# Fitting a helical minibinder to a restriction endonuclease subunit

A protein surface that mixes hydrocarbon with charge poses a double problem. A binder has to cover the nonpolar side chains closely while leaving the charged ones access to water or to a suitable partner. The site considered here, on restriction endonuclease subunit S from Glaesserella parasuis, had this character: leucines and isoleucines ran along a helical stretch among acidic and polar residues, with a cluster of aromatic rings nearby. All structures and outcomes below were computed by structure prediction, and none was tested in the laboratory.

Target sequence: MEVINLEPPNYISTENLLSDYGGVTASNKLPTTEKVTAYKKNDILVSNIRPYLKKVWQADKNGGASNDIIIIRAKPSINISFLSFAIKNDDFIDYMMKGAKGVKMPRGDLNLISIFPVAVPTSPKEQQAIADCLSSLDNLINEQNERIGRLKTHKKGLMQQLFPNI

Starting design: MPFSLSDIFKMLKAFLSENEEDKEEFRDLVEEALDSEDDRFLRAFAEALKEVSKDDKGSPLEKLKKIKKMLISFFFKR

The two are predicted to dock like this:
């Protein structure tokens, strides 16, 4: 896509992807190049720079990505949430680090299988059930993180109450 | 569906509970799931929970992360 047609919030570089599967931050600038790789809603963007940082984002909009971003697109037979969990996976990151330099952008067929060995159920219902199970686990994990945050805030308040000079 | 999300959630809620009745329910649910012949995912999930429950030292957060890692390996590895 031509950069002249790209608005800054829709440009994604590696600095816009958050570490540890943390998602994305808005961009406030454009690249100096004339062209960038187009991405679409539901594409999975992966930083090819320092893969150990685990910078992965399922796009919620259309835009353009730097050349350092790998774009993975689900074939129609692949559940998007299933694919997202398959890529937000330390084993995929390890695959990228161990020598899969130039990991090809999947297009058309089940290119995830040809690039990264993963079991993909043929049933759409099974793919969705796996995605729902992992999403439910993520919700429980987030609830525990929030609980720990509240307990830490309460402990800090008690320490200040008991030891005012701390 | 090859597995029941309702049964998975029942086991998770019982697993996270501090209540002794829920701990007994957890054991019963796991044993029933391990005996399931028709639902390999339910069995795999029950096996993951059983292994994680053997460690009394981990926090609920650490246990959930371990369960997720085990299930990811089960679901995605060939």
């Amino acid at each position: 896509m031509e950069v002249i047609n790209l608005e800054p919030p829709n440009y994604i570089s590696t600095e816009n992807l958050l570490s540890d599967y943390g998602g994305v931050t808005a961009s406030n600038k454009l690249p100096t190049t004339e062209k960038v790789t187009a991405y679409k809603k539901n594409d999975i963007l992966v930083s090819n720079i320092r893969p150990y940082l685990k910078k992965v984002w399922q796009a919620d909009k259309n835009g353009g990505a730097s050349n350092d971003i790998i774009i993975i697109r689900a074939k129609p037979s692949i559940n998007i949430s299933f694919l997202s969990f398959a890529i937000k996976n330390d084993d995929f990151i390890d695959y990228m680090m161990k020598g899969a330099k130039g990991v090809k952008m999947p297009r058309g067929d089940l290119n995830l299988i040809s690039i990264f060995p993963v079991a993909v159920p043929t049933s759409p219902k099974e793919q969705q059930a796996i995605a729902d199970c992992l999403s439910s686990l993520d919700n429980l994990i987030n609830e525990q993180n929030e609980r720990i945050g509240r307990l830490k805030t309460h402990k800090k308040g008690l320490m200040q109450q008991l030891f005012p000079n701390i | 569906m090859p597995f029941s999300l309702s049964d998975i959630f029942k086991m998770l809620k019982a697993f996270l509970s501090e209540n002794e009745e829920d701990k007994e329910e957890f054991r019963d649910l796991v044993e029933e799931a391990l005996d399931s012949e028709d639902d390999r995912f339910l069995r795999a999930f029950a096996e993951a929970l059983k292994e994680v429950s053997k460690d009394d030292k981990g926090s609920p957060l650490e246990k959930l992360k371990k369960i997720k890692k085990m299930l990811i390996s089960f679901f995605f590895k060939r």

The 78-residue binder met the site mainly through its first and fourth helices, with further contacts from the third helix and both ends of the chain. Each trial made substitutions in the best design so far and was compared with that design.

## Trial 1: D28K/L29M

With D28K/L29M, predicted binding was unchanged. Both positions lay in the binder's second helix, and neither had a lasting contact with the target before or after. Binder Pro2 lost touch with target Glu126, but the charge reversal itself was probably too remote to matter. The starting design was retained.

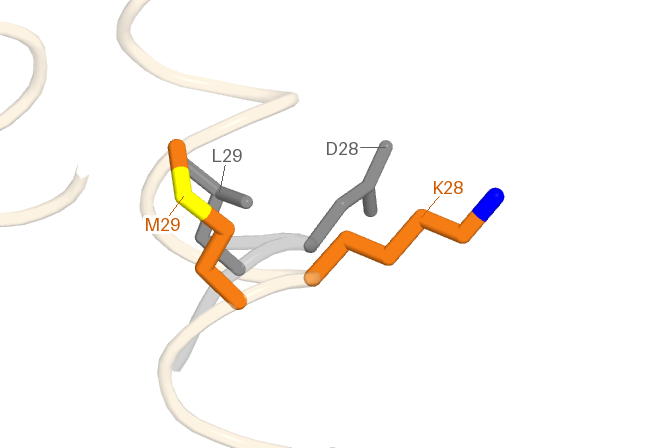
D28K/L29M is shown with old side chains in gray and new ones in orange; target residues, blue in these close-ups, are too distant to appear here. Each close-up shows one of several predicted models, with close polar atoms joined by dashes; the description keeps to bonds found in a majority of the models.

## Trial 2: K68M

K68M was computed to be strongly unfavorable. In the binder's fourth helix, Lys68 had laid its hydrocarbon stem against target Leu137 and Ile141 and formed a salt bridge with target Asp138. Methionine offers a similar stem without the charge, so losing the ion pair was a plausible cause. The variant could not be placed reliably on the target, and lysine stayed.

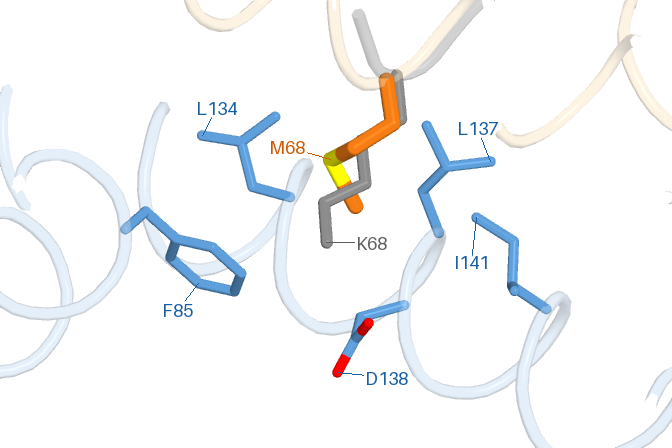
K68M is shown with target Leu134, Leu137, Asp138 and Ile141.

## Trial 3: L64M/L71M

The L64M/L71M variant was expected to be a much weaker binder. Within the fourth helix, binder Leu64 had rested on target Leu140 and Ile141, while binder Leu71 only grazed target Cys133, Leu134 and Leu137. No dependable bound arrangement emerged, and this trial alone could not divide the blame. The pair was discarded.

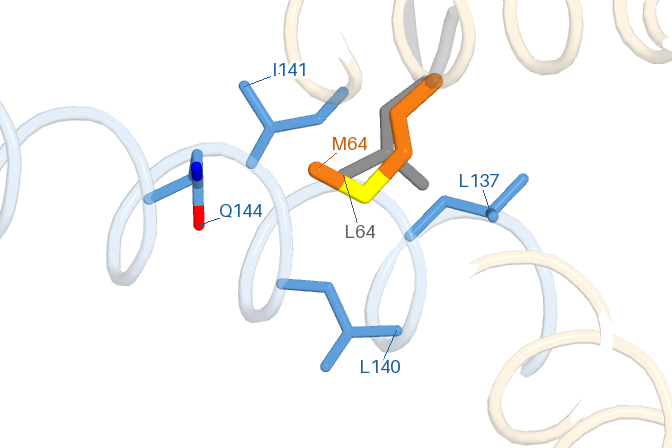
L64M is shown with target Leu137, Leu140, Ile141 and Gln144.

## Trial 4: F3M/F41L

F3M/F41L was predicted to be harmless. Near the binder's N terminus, Phe3 had covered target Ala129 and Ile130, whereas Met3 made no steady contact. In the third helix, Leu41 gave up the old ring's contact with target Glu126, kept Ile130 and reached Ala129 and Cys133. Binder Phe45 also settled against target Cys133 and Leu137. Such repacking may have offset the losses, but the substitutions were not kept.

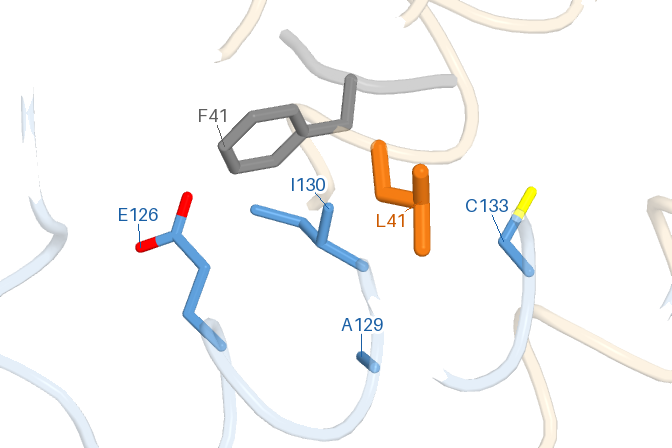
F41L is shown with target Glu126, Ala129, Ile130 and Cys133.

## Trial 5: I67L/I72M

Predicted binding was improved by I67L/I72M, both in the fourth helix. Binder Ile67 had only brushed target Leu137, and Leu67 now lay firmly against it. Binder Met72 kept the contacts of Ile72 with target Asn89 and Leu134. Closer packing may have helped, as may the removal of β-branched side chains, which suit helices less well than leucine and methionine. Neither substitution could be credited alone, and together they gave the new best design so far.

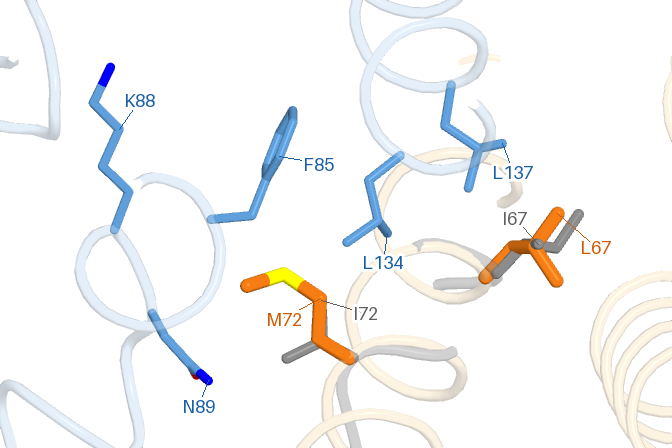
I67L/I72M is shown with target Phe85, Lys88, Asn89, Leu134 and Leu137.

## Trial 6: F75H/F76A

F75H/F76A underperformed severely in silico. At the end of the fourth helix, binder Phe75 had covered target Ile130, Cys133 and Leu134. Binder Phe76 had occupied a pocket lined by target Phe82, Phe85, Ala86, Val118, Ile130 and Leu134, with a backbone hydrogen bond to target Ala119. Making one ring polar and removing the other probably left this nonpolar region poorly covered. The variant had no credible docked position and was dropped.

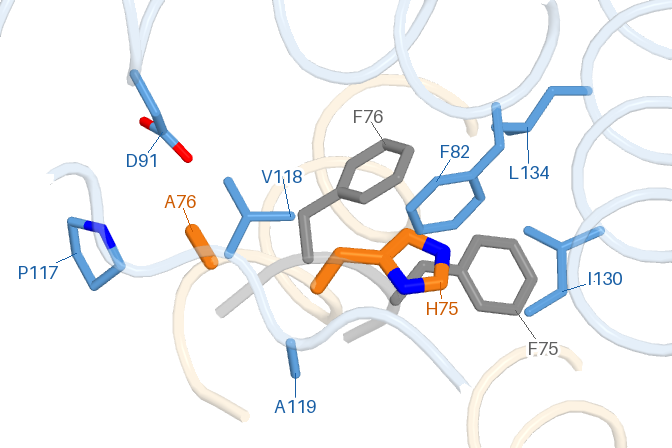
F75H/F76A is shown with target Phe82, Val118, Ala119, Ile130 and Leu134.

## Trial 7: L64M

On its own, L64M was predicted to be harmful. Binder Met64 touched target Leu140 and Ile141 just as leucine had, so the contacts did not explain the decline. Leucine's branched shape may have fitted better, or the more flexible methionine may have cost more to immobilize. Leu64 remained.

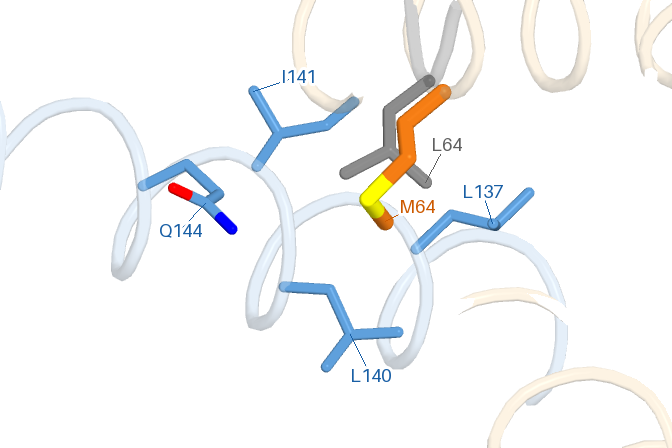
L64M is shown with target Leu137, Leu140, Ile141 and Gln144.

## Trial 8: F76W

F76W reduced predicted binding. Binder Trp76 left the pocket that phenylalanine had filled and lay instead against target Asp91, Phe92, Phe116 and Pro117. The backbone hydrogen bond to target Ala119 disappeared, as did the contact of binder Arg78 with target Val118. The indole ring was apparently too large for the pocket, and the substitution was rejected.

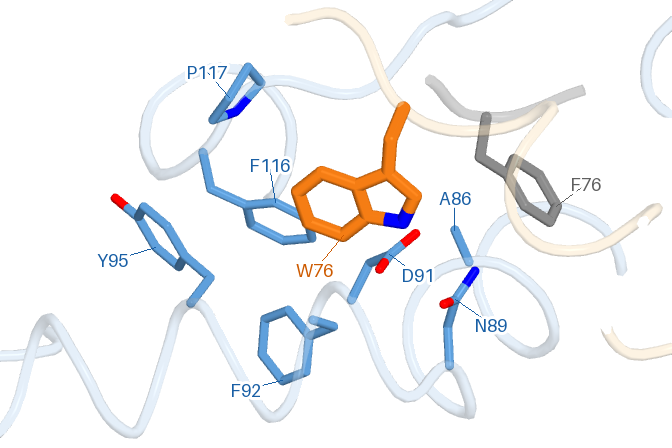
F76W is shown with target Asp91, Phe92, Phe116 and Pro117.

## Trial 9: L12A

L12A was computed to be unfavorable. From the binder's first helix, Leu12 had reached both Leu137 and Leu140 of the target, while Ala12 only skimmed Leu140. Alanine suits a helix well, so the loss of buried hydrocarbon was the likelier explanation. Leucine was retained.

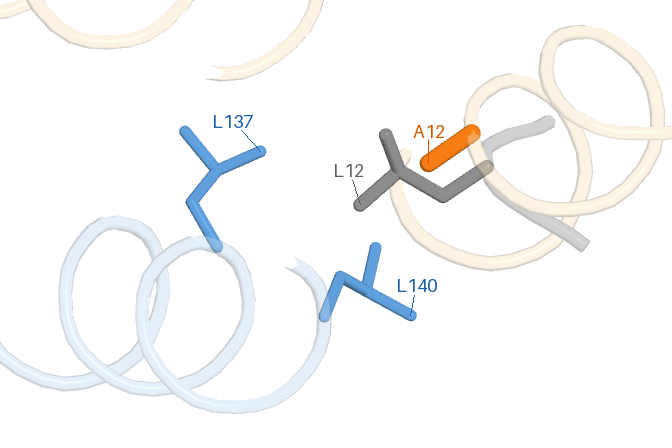
L12A is shown with target Leu137 and Leu140.

## Trial 10: F45I/L61K

F45I/L61K made no appreciable difference to predicted binding. Binder position 45, in the third helix, only grazed target Cys133 with either side chain. Early in the fourth helix, binder Lys61 kept leucine's contacts with target Ile141, Gln144 and Asn145, lost Ile148 and added a hydrogen bond to Asn145. This partly polar patch seemed able to accept a charged tip on a hydrocarbon stem. The pair was not carried forward.

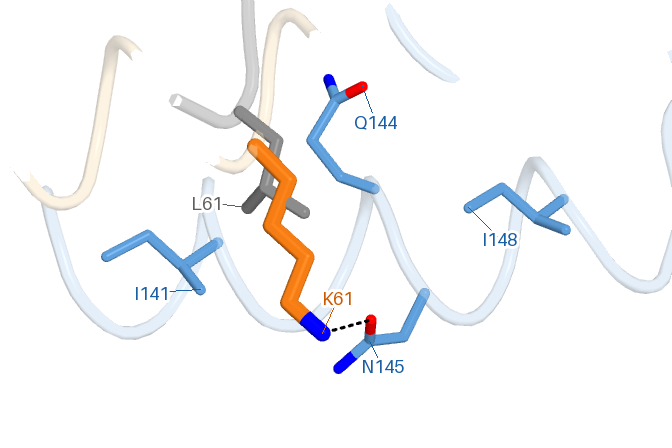
L61K is shown with target Ile141, Gln144, Asn145 and Ile148.

## Trial 11: L61Y/K65M

L61Y/K65M was computed to be neutral. Binder Tyr61 preserved the contacts with target Ile141, Gln144, Asn145 and Ile148, and binder Met65, a turn further along, still touched Ile141. Unlike binder Lys68, Lys65 had formed no salt bridge, which may explain why methionine was tolerated here. The best design so far stood.

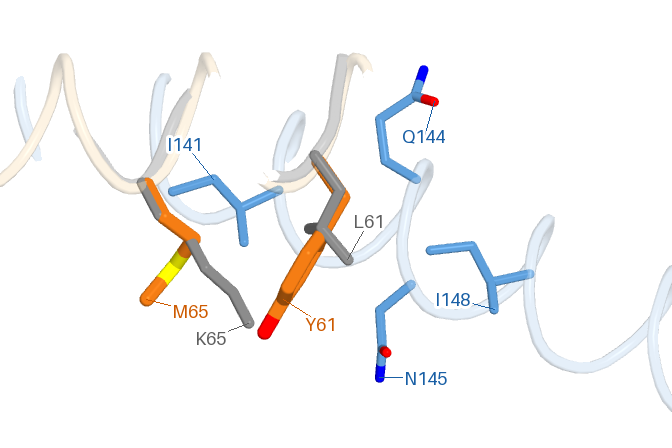
L61Y/K65M is shown with target Ile141, Gln144, Asn145 and Ile148.

## Trial 12: L16E

The L16E variant was expected to be a weaker binder. In the binder's first helix, Glu16 still touched target Leu140, as leucine had, but it brought a carboxylate close to target Glu143. Repulsion between like charges, along with poorer cover for a nonpolar side chain, probably accounted for the result. Leu16 stayed.

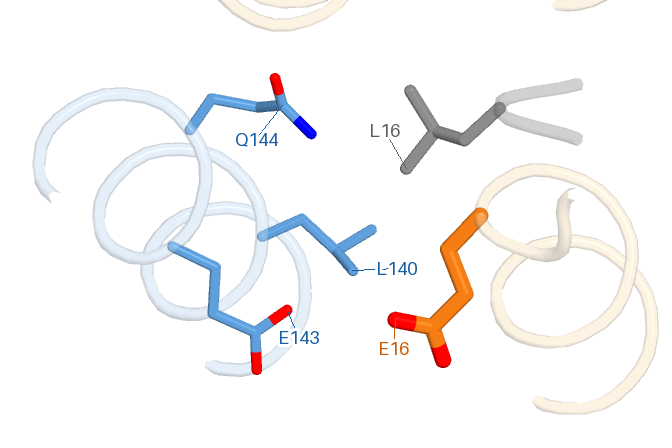
L16E is shown with target Leu140, Glu143 and Gln144.

## Trial 13: R40P/L64V

R40P/L64V underperformed in silico. Binder Arg40 had made a glancing contact with target Glu126, which Pro40 lacked, and proline may also have disturbed the third helix. The shorter binder Val64 kept target Ile141 but no longer reached Leu140. Either substitution could have been responsible, and neither was kept.

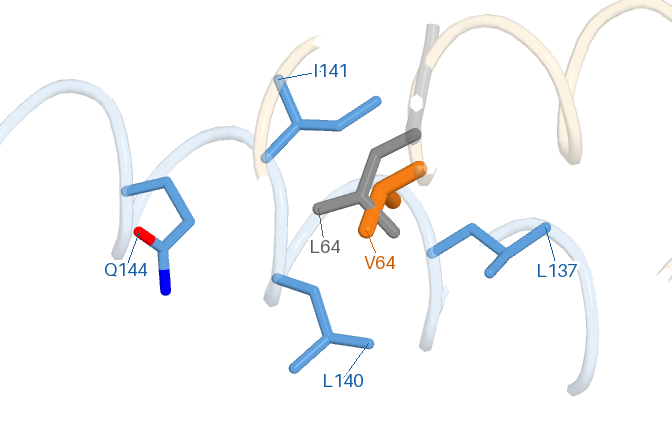
L64V is shown with target Leu137, Leu140, Ile141 and Gln144.

## Trial 14: E18Q

Predicted binding was unchanged by E18Q. This binder position lay in the loop after the first helix, and neither glutamate nor glutamine held a steady contact in this comparison. Although target Arg147 was nearby, the negative charge seemed to contribute little. Glu18 was left in place.

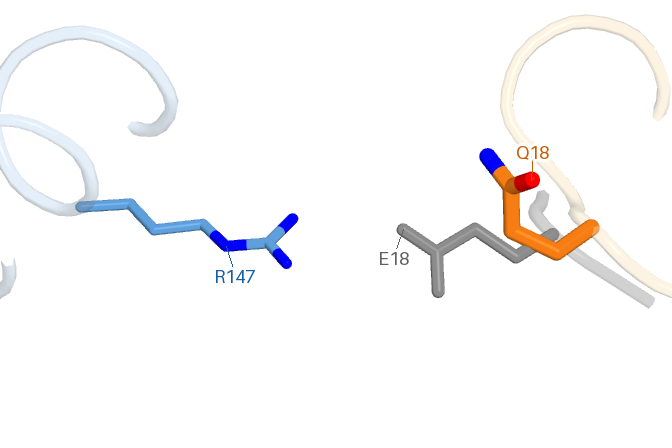
E18Q is shown with target Arg147.

## Trial 15: L71M

L71M was predicted to be helpful. Binder Leu71 had lightly touched target Cys133 and Leu137, whereas Met71 lightly touched Leu134, and binder Lys68 gained a packing contact with target Asp138. These small shifts did not clearly explain the gain, though a flexible side chain may have let the fourth helix seat better. The result suggested that L64M had been the liability in trial 3, although that trial lacked I67L/I72M. This variant became the best design so far.

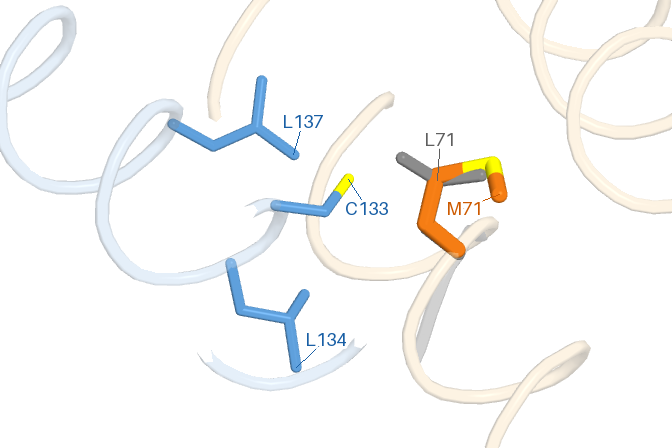
L71M is shown with target Cys133, Leu134 and Leu137.

## Trial 16: A33L/L64M

A33L/L64M sharply reduced predicted binding. Binder position 33, in the second helix, had no steady target contact as alanine or leucine. Binder Met64 again kept target Leu140 and Ile141, but binder Leu16 lost target Leu140 and binder Leu61 lost target Gln144. The decline exceeded that in trial 7, hinting at an added cost from A33L, though the parent designs differed. Both substitutions were discarded.

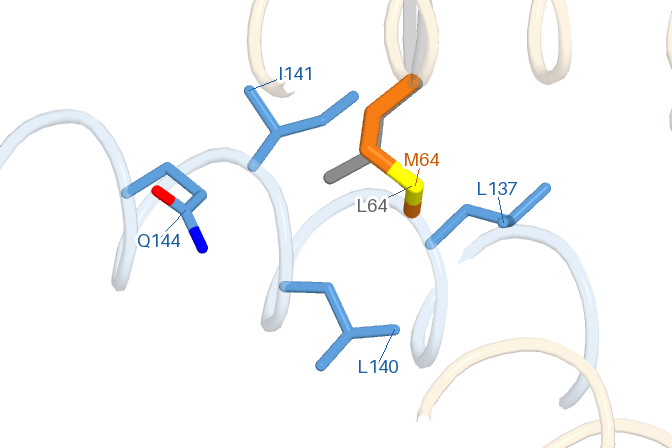
L64M is shown with target Leu137, Leu140, Ile141 and Gln144.

## Trial 17: L29M/A33L

L29M/A33L was computed to be unfavorable. Neither second-helix position engaged the target before or after, yet binder Leu61 lost target Ile148 and binder Phe76 lost target Ile130. Because L29M had been tolerated in trial 1, suspicion fell on the bulkier Leu33, which may have altered the binder's own packing. The pair was not adopted.

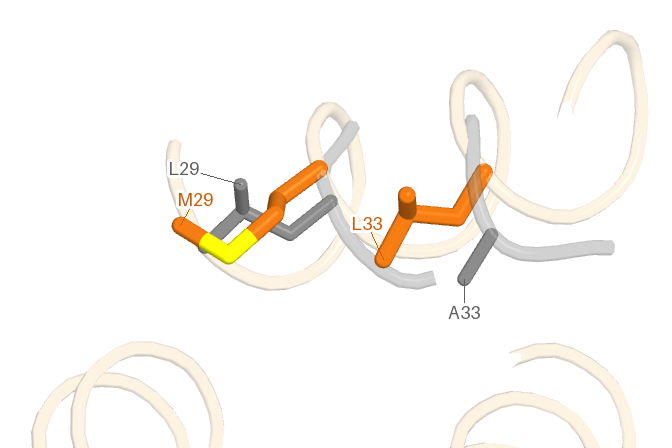
L29M/A33L is shown with no target residue near enough to be drawn.

## The design with I67L/L71M/I72M

The best design overall came from trial 15 and carried I67L/L71M/I72M, all in the fourth helix. It far outperformed the starting design in silico, and its interface was predicted with confidence. Its final model also showed a salt bridge between binder Glu18 and target Arg147, although trial 14 gave no reason to think that charge essential.

Final design: MPFSLSDIFKMLKAFLSENEEDKEEFRDLVEEALDSEDDRFLRAFAEALKEVSKDDKGSPLEKLKKLKKMMMSFFFKR

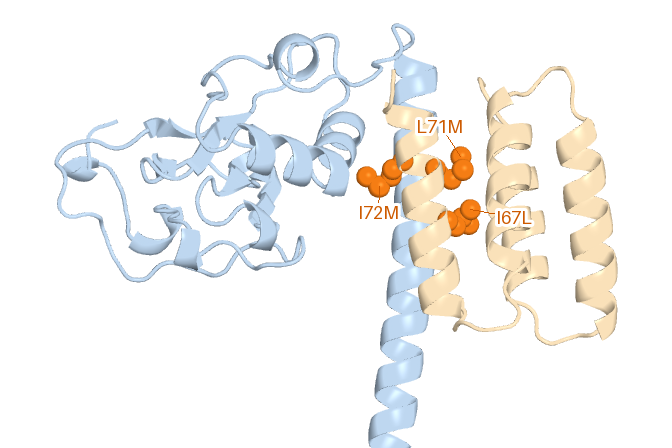
The final complex is shown with the target in pale blue, the binder in pale orange and the side chains that differ from the start as orange spheres.

## What the predictions favored at this site

The predictions favored close nonpolar cover for the target's Ile130, Cys133, Leu134, Leu137, Leu140 and Ile141. Binder leucines at positions 12, 16 and 64 supplied much of it. Phenylalanine at binder position 76 fitted the pocket beside target Phe82 and Phe85, with binder Phe75 alongside, though the latter was never tested alone. Binder position 68 called for a hydrocarbon stem ending in a positive charge opposite target Asp138.

The computed gains came from modest changes in the shape of binder side chains: Leu67 together with Met72, and then Met71. Binder positions 3, 41, 45, 61 and 65 tolerated the paired substitutions tried, with position 61 accepting both lysine and tyrosine.

The predictions argued against removing the binder's charge at position 68, shortening Leu12, placing an acid at position 16 near target Glu143, or enlarging Phe76 to tryptophan. Every variant that replaced binder Leu64 fared worse, and so did both that carried Leu33, away from the interface. Methionine was favored at binder position 71 but disfavored at 64, so each nonpolar position needed its own fit.